# Side-chain swaps in a minibinder against a haloacid dehalogenase

The target is a haloacid dehalogenase from Chromobacteriaceae, possibly a single domain of the protein. The site combines a stretch of loop with neighbouring helices, giving a largely hydrophobic patch edged by polar and charged groups. All structures and outcomes here are computed, with no assay behind them.

Target sequence: MAYAPLIFDLHGVLLGRREPAGHQPAGEVLRQLRAAGHPLRFLTNSSSVGRQQVAKQLASAGVEVDAGEVYTAAMTVAHYLRRCGRPRKLFVVGSDALRAELDAMCGGLLSWAAPEEADTVVASRDPELDEETLRRLARAGQPQLIATCRDLGFPDGDRIHPGPGQTVARIEQALDAQALVLGKPNPYALASVMDLPAPLSDCVVIGDSPLQDVALARNAGAKAVLVTPGGDAPGGPEPDWRIDAIDQLLPLLCR

Starting minibinder, 65 residues: MDFDNKGFSNEAVLYELIKDVIKEFGGSGSEKEVAERLKEKYPDAVTDQNKNVVRFMIEFLLDLA

Modelled complex:
């Protein structure tokens, strides 16, 4: 597959993962994939920080990337709202980074609203979400509910950073509606990655989650590499390839 | 396949069910036809709470076809 765009998951693949003894570190593998001519993109379901801070986190883990190659779930939501193009009265349950991304990409289309006055709710992880806010949301006039992702946590070594899944479920209950989740496995997450030099079906997704990363690829018509040990989620589609060390991408993708 | 009755109610599973139904139409069904067939074949997949999300998924997957 000549010069396929490679779409890397972060947590469990490039962050919070040790390569087995005798295998090349991920940063060196990525340099070789770039040298072979592969466009690299980095796609996370997290919206807790912006692309610049994600690039710094990767650099601290020995993985040098350009921040312009990084795509967050906040950017996926912002891309969707901008593409729709209609003005929105927006209430956000989430981080300041999520709010900043929405403002930066969609500023002229959005006005901030109280929960009960919103026509659009964007939901992500927010540990400050309280029962009063949920009661106010229950009085909203059937807003569109959008979520960044459903992840319960993001692995980082022996720690798990909490994800939006529980917050999203509480808001779904208050609104009596299922969220439109735009993060993985929604193929919109891949479609929103800008400046791909090829169709989505030419992409290779590299991730550790069958229900997120392999499903993303399958939903978009792309190929999937599952990195083991992967997530514990039962079910999900079969990947095109399984690897247990990142340097196994080299014989697979460099011809 | 009965994902919702087995505690599998996530978007990855729902995309697979919708793709299975789209396949019956040779990739050329309308959103309404696919939605009707989806309710028939997988009655637990579509609820009052998710019908707008299901419509988004069907429309997006038909555009990719």
């Amino acid at each position: 597959m000549a010069y396929a765009p490679l779409i890397f998951d972060l947590h469990g693949v490039l962050l919070g993962r040790r390569e087995p003894a005798g295998h090349q570190p991920a940063g060196e593998v990525l340099r070789q994939l770039r040298a072979a001519g592969h466009p690299l993109r980095f796609l996370t379901n997290s919206s807790s920080v912006g692309r610049q801070q994600v690039a710094k986190q990767l650099a601290s883990a020995g993985v040098e990337v350009d921040a312009g190659e990084v795509y967050t779930a906040a950017m996926t939501v912002a891309h969707y709202l901008r593409r729709c193009g209609r003005p929105r009265k927006l209430f956000v349950v989430g981080s300041d980074a999520l709010r900043a991304e929405l403002d930066a990409m969609c500023g002229g289309l959005l006005s901030w609203a109280a929960p009960e006055e919103a026509d659009t709710v964007v939901a992500s992880r927010d540990p400050e979400l309280d029962e009063e806010t949920l009661r106010r949301l229950a009085r909203a006039g059937q807003p569109q509910l959008i979520a960044t992702c459903r992840d319960l946590g993001f692995p980082d070594g022996d720690r798990i950073h909490p994800g939006p899944g529980q917050t999203v479920a509480r808001i779904e209950q208050a609104l009596d509606a299922q969220a439109l989740v735009l993060g993985k496995p929604n193929p919109y997450a891949l479609a929103s990655v800008m400046d791909l030099p090829a169709p989505l079906s030419d992409c290779v997704v590299i991730g550790d989650s069958p229900l997120q990363d392999v499903a993303l690829a399958r939903n978009a018509g792309a190929k999937a590499v599952l990195v083991t040990p992967g997530g514990d989620a039962p079910g999900g589609p079969e990947p095109d390839w399984r690897i247990d060390a990142i340097d196994q991408l080299l014989p697979l993708l460099c011809r | 396949m009965d994902f919702d009755n087995k505690g599998f109610s996530n978007e990855a599973v729902l995309y697979e069910l919708i793709k299975d139904v789209i396949k019956e139409f040779g990739g050329s069904g309308s959103e309404k036809e696919v939605a009707e067939r989806l309710k028939e074949k997988y009655p637990d997949a579509v609820t009052d709470q998710n019908k707008n999300v299901v419509r988004f998924m069907i429309e997006f997957l038909l555009d990719l076809a």

On binder helix 1, Glu11 and Glu16 form salt bridges with target Arg150 and Arg218, respectively. On helix 3, Val53, Phe56, Phe60 and Leu64 cover a target surface that includes Leu180, Pro187, Tyr188 and Leu200. Each swap is made in the working design, the best so far, and judged against it.

## Glutamine in place of Asn50

Following this swap, the complex is predicted to be far less stable. Asn50, in the binder loop before helix 3, rests against target Gln178. Glutamine keeps the amide and adds a methylene, which may be too long for the spot, but the variant cannot be placed reliably enough to tell. Asn50 stays.

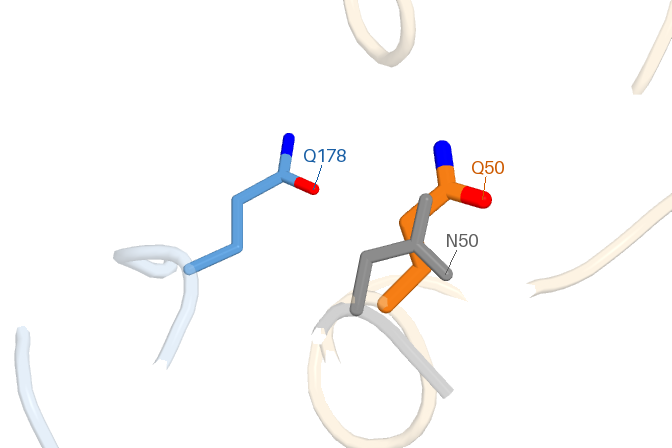
Glutamine in place of binder Asn50 near target Gln178, with the old side chain gray, the new one orange and the target blue. Here and below, any dashes link polar atoms that lie close in one sampled model; a bond that most other predictions lack is treated as absent in the text.

## Lysine in place of Glu11

With lysine here, binding is expected to be greatly reduced. Binder Glu11 lies against target Val181 and pairs with Arg150. No dependable binding arrangement emerges for the variant, but reversing the charge plausibly turns attraction into repulsion. The swap is dropped.

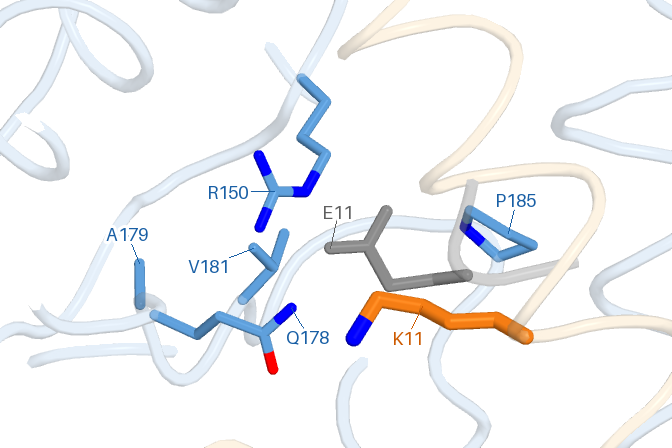
Lysine in place of binder Glu11, with target Arg150, Gln178 and Val181.

## Tyrosine in place of Lys19

The tyrosine variant is predicted to bind far worse. Lys19, on binder helix 1, hydrogen-bonds to the backbone of target Arg218 despite their like charges. Losing that bond or accommodating a rigid ring could be costly, though the variant's position on the target is too uncertain to say. Lysine is kept.

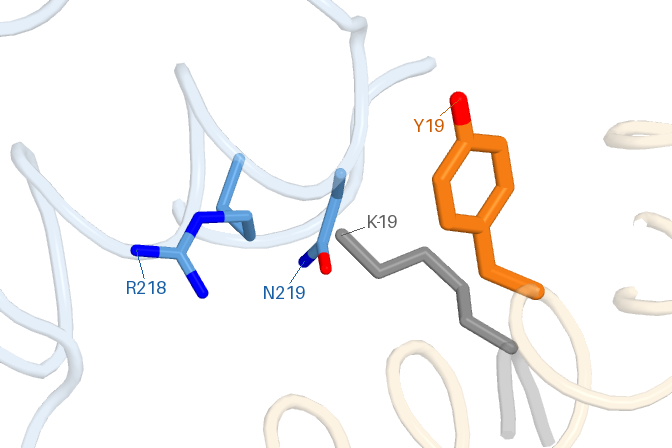
Tyrosine in place of binder Lys19, with target Arg218 and Asn219.

## Phenylalanine in place of Tyr15

Introduced into helix 1, phenylalanine improves the computed affinity. Binder Tyr15 sits against target Asn186, Pro187 and Asn219 and hydrogen-bonds to Asn186. Phenylalanine gives up the bond but keeps the same neighbours. The ring seems to be the useful part, and the hydroxyl may cost more to strip of water than its bond repays. Phe15 enters the working design.

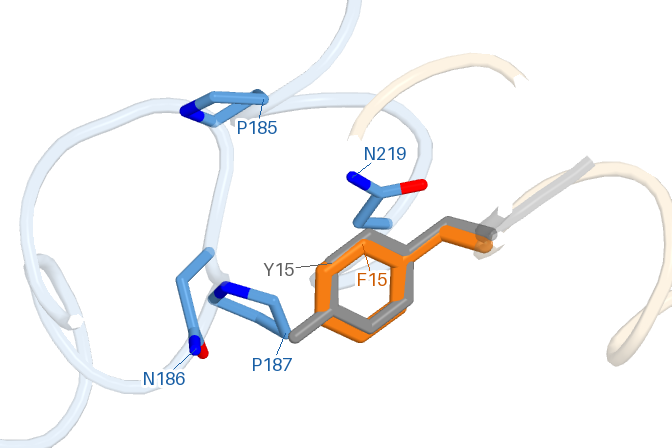
Phenylalanine in place of binder Tyr15, with target Asn186, Pro187 and Asn219.

## Alanine in place of Ser9

Modelled binding under this swap is preserved. Ser9, in a binder loop, has no lasting contact with the target, and alanine only grazes target Gln178. There seems little to gain or lose, and serine remains.

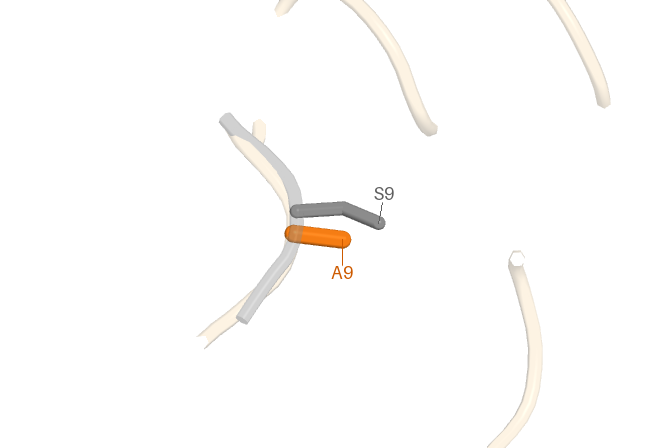
Alanine in place of binder Ser9, with no target residue near enough to draw.

## Serine in place of Val53

Serine here greatly weakens predicted binding. Val53, on binder helix 3, leans on target Gln178 and Leu180. Serine still touches Leu180 and hydrogen-bonds to the backbone of target Ala179 and Leu180, while binder Glu11 gains contact with target Pro185. In this setting, the new bonds apparently fail to make up for valine's nonpolar bulk. Valine stays.

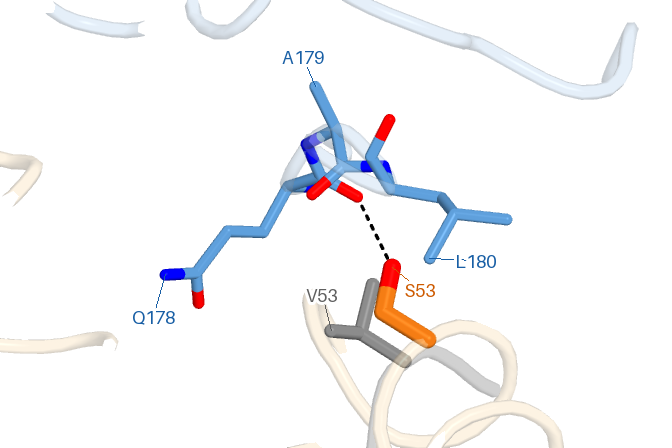
Serine in place of binder Val53, with target Gln178, Ala179 and Leu180.

## Glutamine in place of Ala12

Following this swap in helix 1, the modelled complex is more stable. Binder Ala12 touches target Pro185, whereas the longer glutamine reaches target Asn219 and forms a hydrogen bond, a natural pairing for amides. Elsewhere, binder Lys6 gains a main-chain hydrogen bond with target Gly236, and binder Phe8 settles against target Gly236 and Pro237, so the benefit may be partly indirect. Gln12 joins Phe15 in the working design.

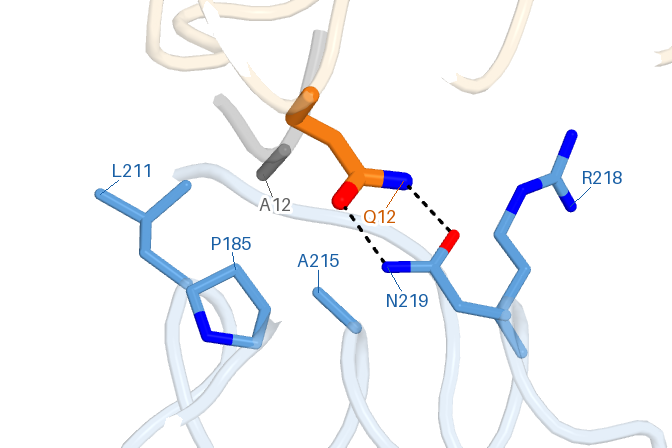
Glutamine in place of binder Ala12, with target Pro185, Ala215, Arg218 and Asn219.

## Aspartate in place of Glu11

With aspartate here, binding is expected to be maintained. The shorter acid no longer lies against target Arg150 but keeps the salt bridge and adds a hydrogen bond to target Gln178. Binder Lys19 also picks up a bond to target Asn219. Set beside the lysine design, this suggests that charge matters more than length. Glu11 is retained.

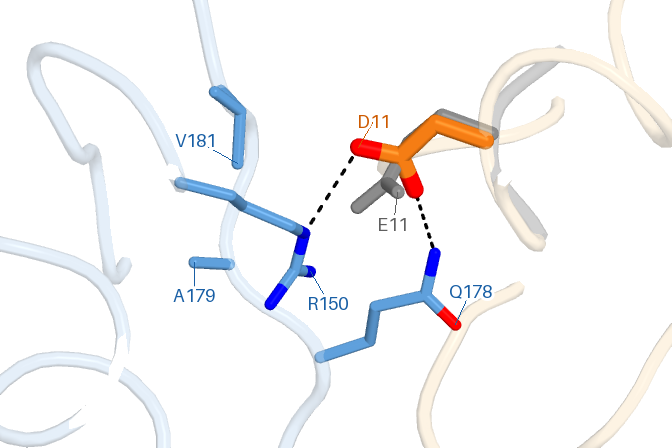
Aspartate in place of binder Glu11, with target Arg150, Gln178 and Val181.

## Glutamate in place of Asn52

This variant is predicted to bind worse. Neither side chain at this helix 3 position engages the target consistently, so direct contacts do not explain the result. Farther away, binder Glu11 gains contact with target Val181, and binder Lys6 loses its bond to target Gly236. The swap is set aside.

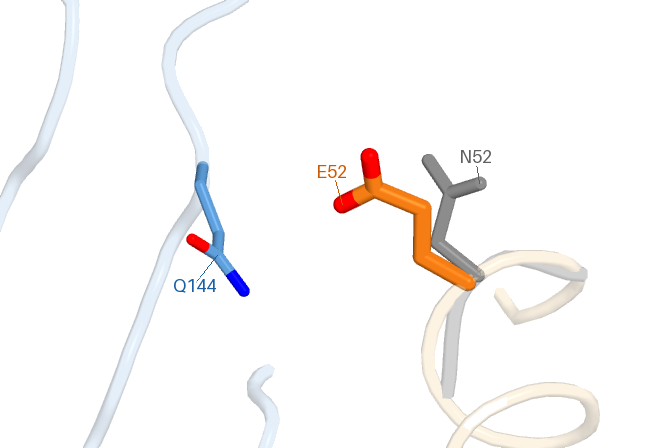
Glutamate in place of binder Asn52, with target Gln144.

## Arginine in place of Gly7

Placed in the binder's N-terminal loop, arginine leaves the computed affinity about the same. Like glycine, it merely brushes target Leu211, and its charge finds no partner. The bond from binder Lys6 to target Gly236 disappears at no evident cost. The working design keeps glycine.

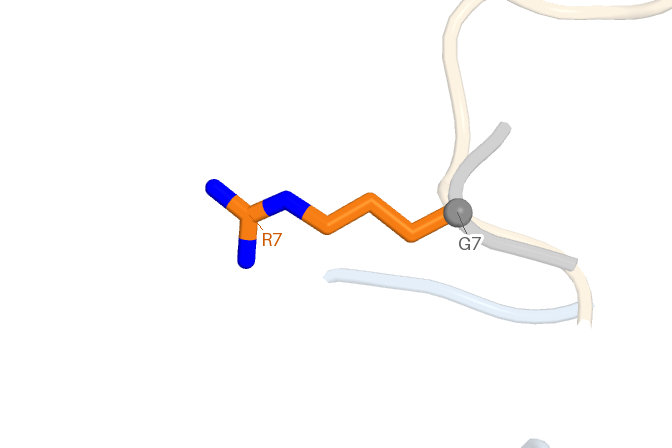
Arginine in place of binder Gly7, with no target residue close enough to show.

## Serine in place of Val53, with Gln12 present

Predicted binding under this swap is now preserved. Serine touches target Leu180, without the earlier backbone bonds. Binder Met57 gains contact with target Leu180 and Asn186, as does binder Glu11 with target Val181. Meanwhile, binder Gln49 lets go of target Asp176, and binder Phe56 of target Leu182.

Met57 may be compensating for the missing valine. Only Gln12 distinguishes this design from the earlier serine variant, so a swap's effect can depend on a residue in another helix. With no gain, Val53 stays.

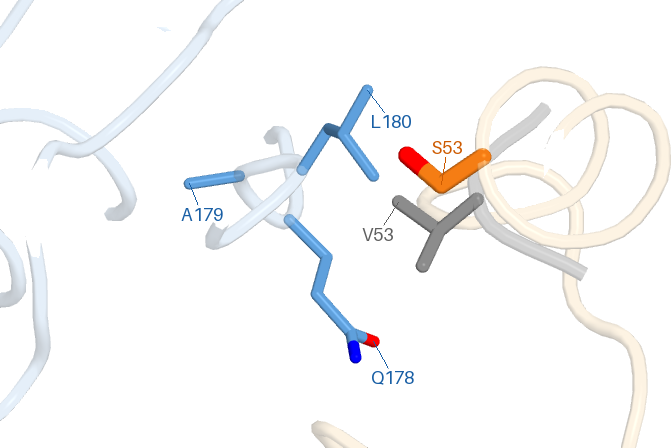
Serine in place of binder Val53, alongside target Gln178, Ala179 and Leu180.

## Glutamate in place of Val53

Glutamate here sharply weakens modelled binding, and the variant has no trustworthy placement on the target. Valine and serine are both compact and uncharged, so a likely difficulty is fitting a longer, charged side chain against target Leu180. The swap is discarded.

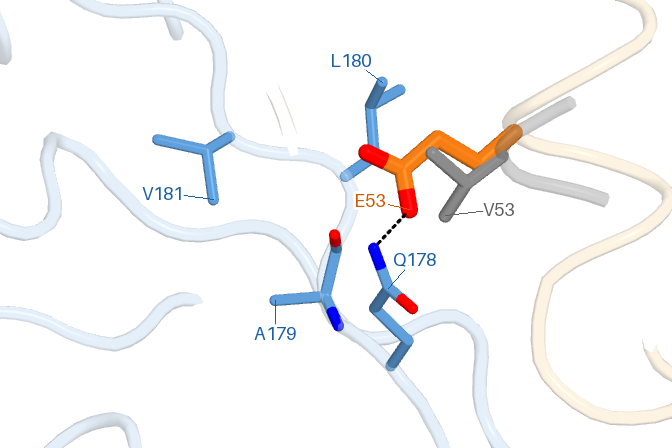
Glutamate in place of binder Val53, with target Gln178, Leu180 and Val181.

## Asparagine in place of Gln49

Following this loop swap, the complex is computed to be less stable. Both amides hydrogen-bond to target Asp176, rest against Asp176 and Ala177, and pair through the main chain with target Gln178. Binder Lys6 loses its bond to target Gly236, but that also happens harmlessly with arginine at position 7. The contacts leave the decline unexplained, and Gln49 is kept.

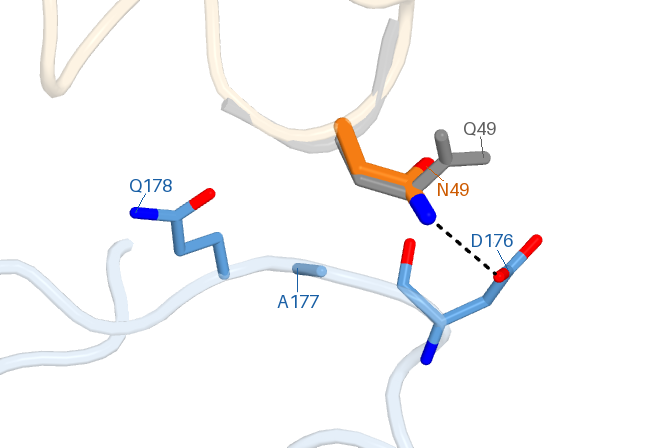
Asparagine in place of binder Gln49, with target Asp176, Ala177 and Gln178.

## Glutamine in place of Phe15

The glutamine variant is expected to bind far worse. It touches target Asn219 and hydrogen-bonds to its backbone, but abandons target Asn186 and Pro187. Binder Glu16 also loses its salt bridge and packing with target Arg218, and binder Glu11 stops lying against target Arg150. An aromatic ring, whether tyrosine or phenylalanine, probably helps seat helix 1 as a whole. Phe15 remains.

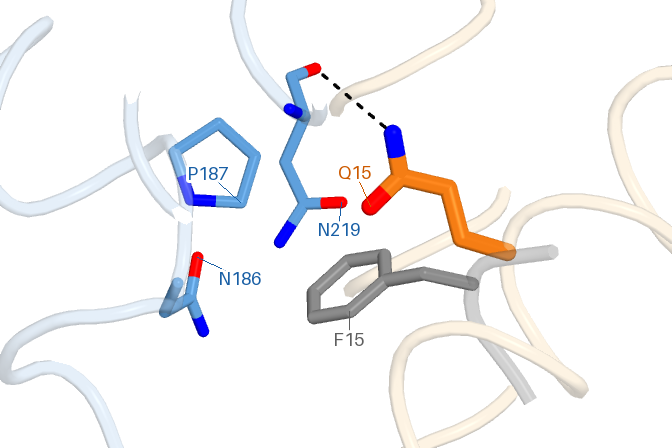
Glutamine in place of binder Phe15, with target Asn186, Pro187 and Asn219.

## Phenylalanine in place of Leu61

Introduced into helix 3, phenylalanine improves the predicted affinity. Binder Leu61 scarcely reaches target Pro187 and Asn219, while the larger ring lies against both, probably filling spare space. Binder Glu11 and Met57 gain contact with target Val181 and Asn186, respectively, and binder Lys19 bonds to target Asn219.

These gains seem to outweigh the contacts that binder Lys6, Val53 and Phe56 lose with target Gly236, Gln178 and Leu182. Phe61 is carried into the working design.

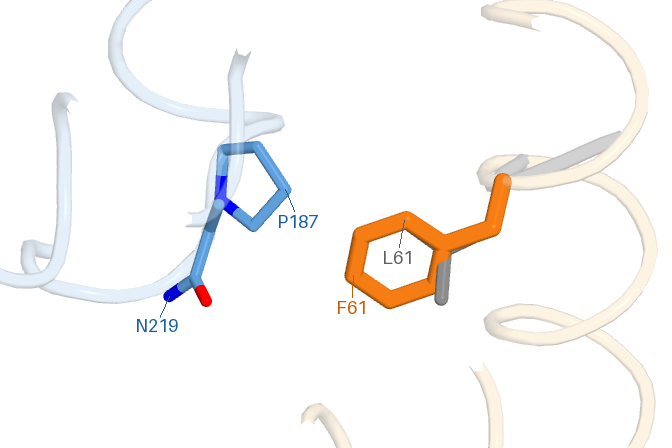
Phenylalanine in place of binder Leu61, with target Pro187 and Asn219.

## Arginine in place of Gly7, with Phe61 present

Modelled binding under this swap is again preserved. Binder Gly7 now has no persistent target contact. Arginine hydrogen-bonds to target Gly236, though only backbone to backbone, and binder Phe15 loses touch with target Pro187. The changes may offset each other, and glycine stays.

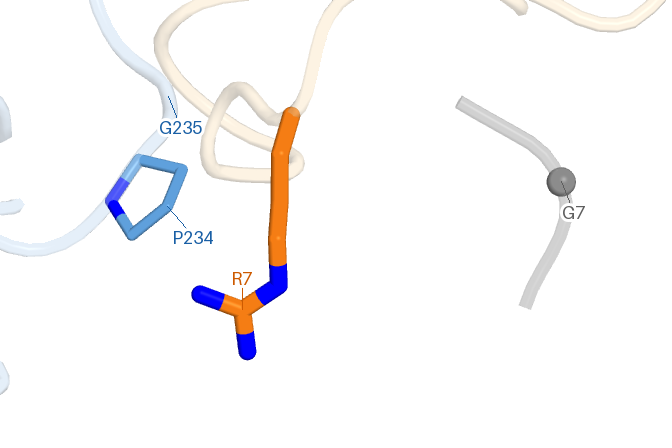
Arginine in place of binder Gly7 near target Pro234 and Gly235, with the old binder overlaid on the new pose.

## The final design and what the target wants

The best design overall carries glutamine in place of Ala12 and phenylalanine in place of both Tyr15 and Leu61. It is predicted to bind far better than the starting minibinder, and its interface is modelled with confidence.

Final sequence: MDFDNKGFSNEQVLFELIKDVIKEFGGSGSEKEVAERLKEKYPDAVTDQNKNVVRFMIEFFLDLA

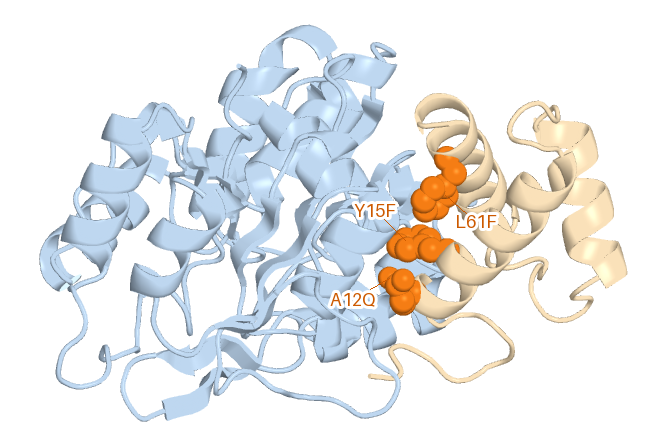
The whole final complex, with the target pale blue, the binder pale orange and the side chains that differ from the start as orange spheres.

The predictions favor aromatic packing around target Pro187, with phenylalanine preferred to tyrosine or glutamine at binder position 15 and to leucine at 61. Binder Phe56, Met57, Phe60 and Leu64 extend this nonpolar face over target residues including Leu180, Tyr188 and Leu200, although no swap tests them. Binder position 53 appears to suit a compact, uncharged side chain, with valine more dependable than serine.

Around that face, the predictions favor an acid at binder position 11 opposite target Arg150, and glutamine at 12 reaching target Asn219. They also favor keeping binder Lys19, Gln49, Asn50 and Asn52, while the salt bridge from binder Glu16 to target Arg218 is retained but not tested directly.

They argue against a positive charge at binder position 11, tyrosine at 19, glutamate at 52 or 53, and changing the length of the amides at 49 and 50. They also discourage giving up the ring at 15, even in exchange for a new hydrogen bond.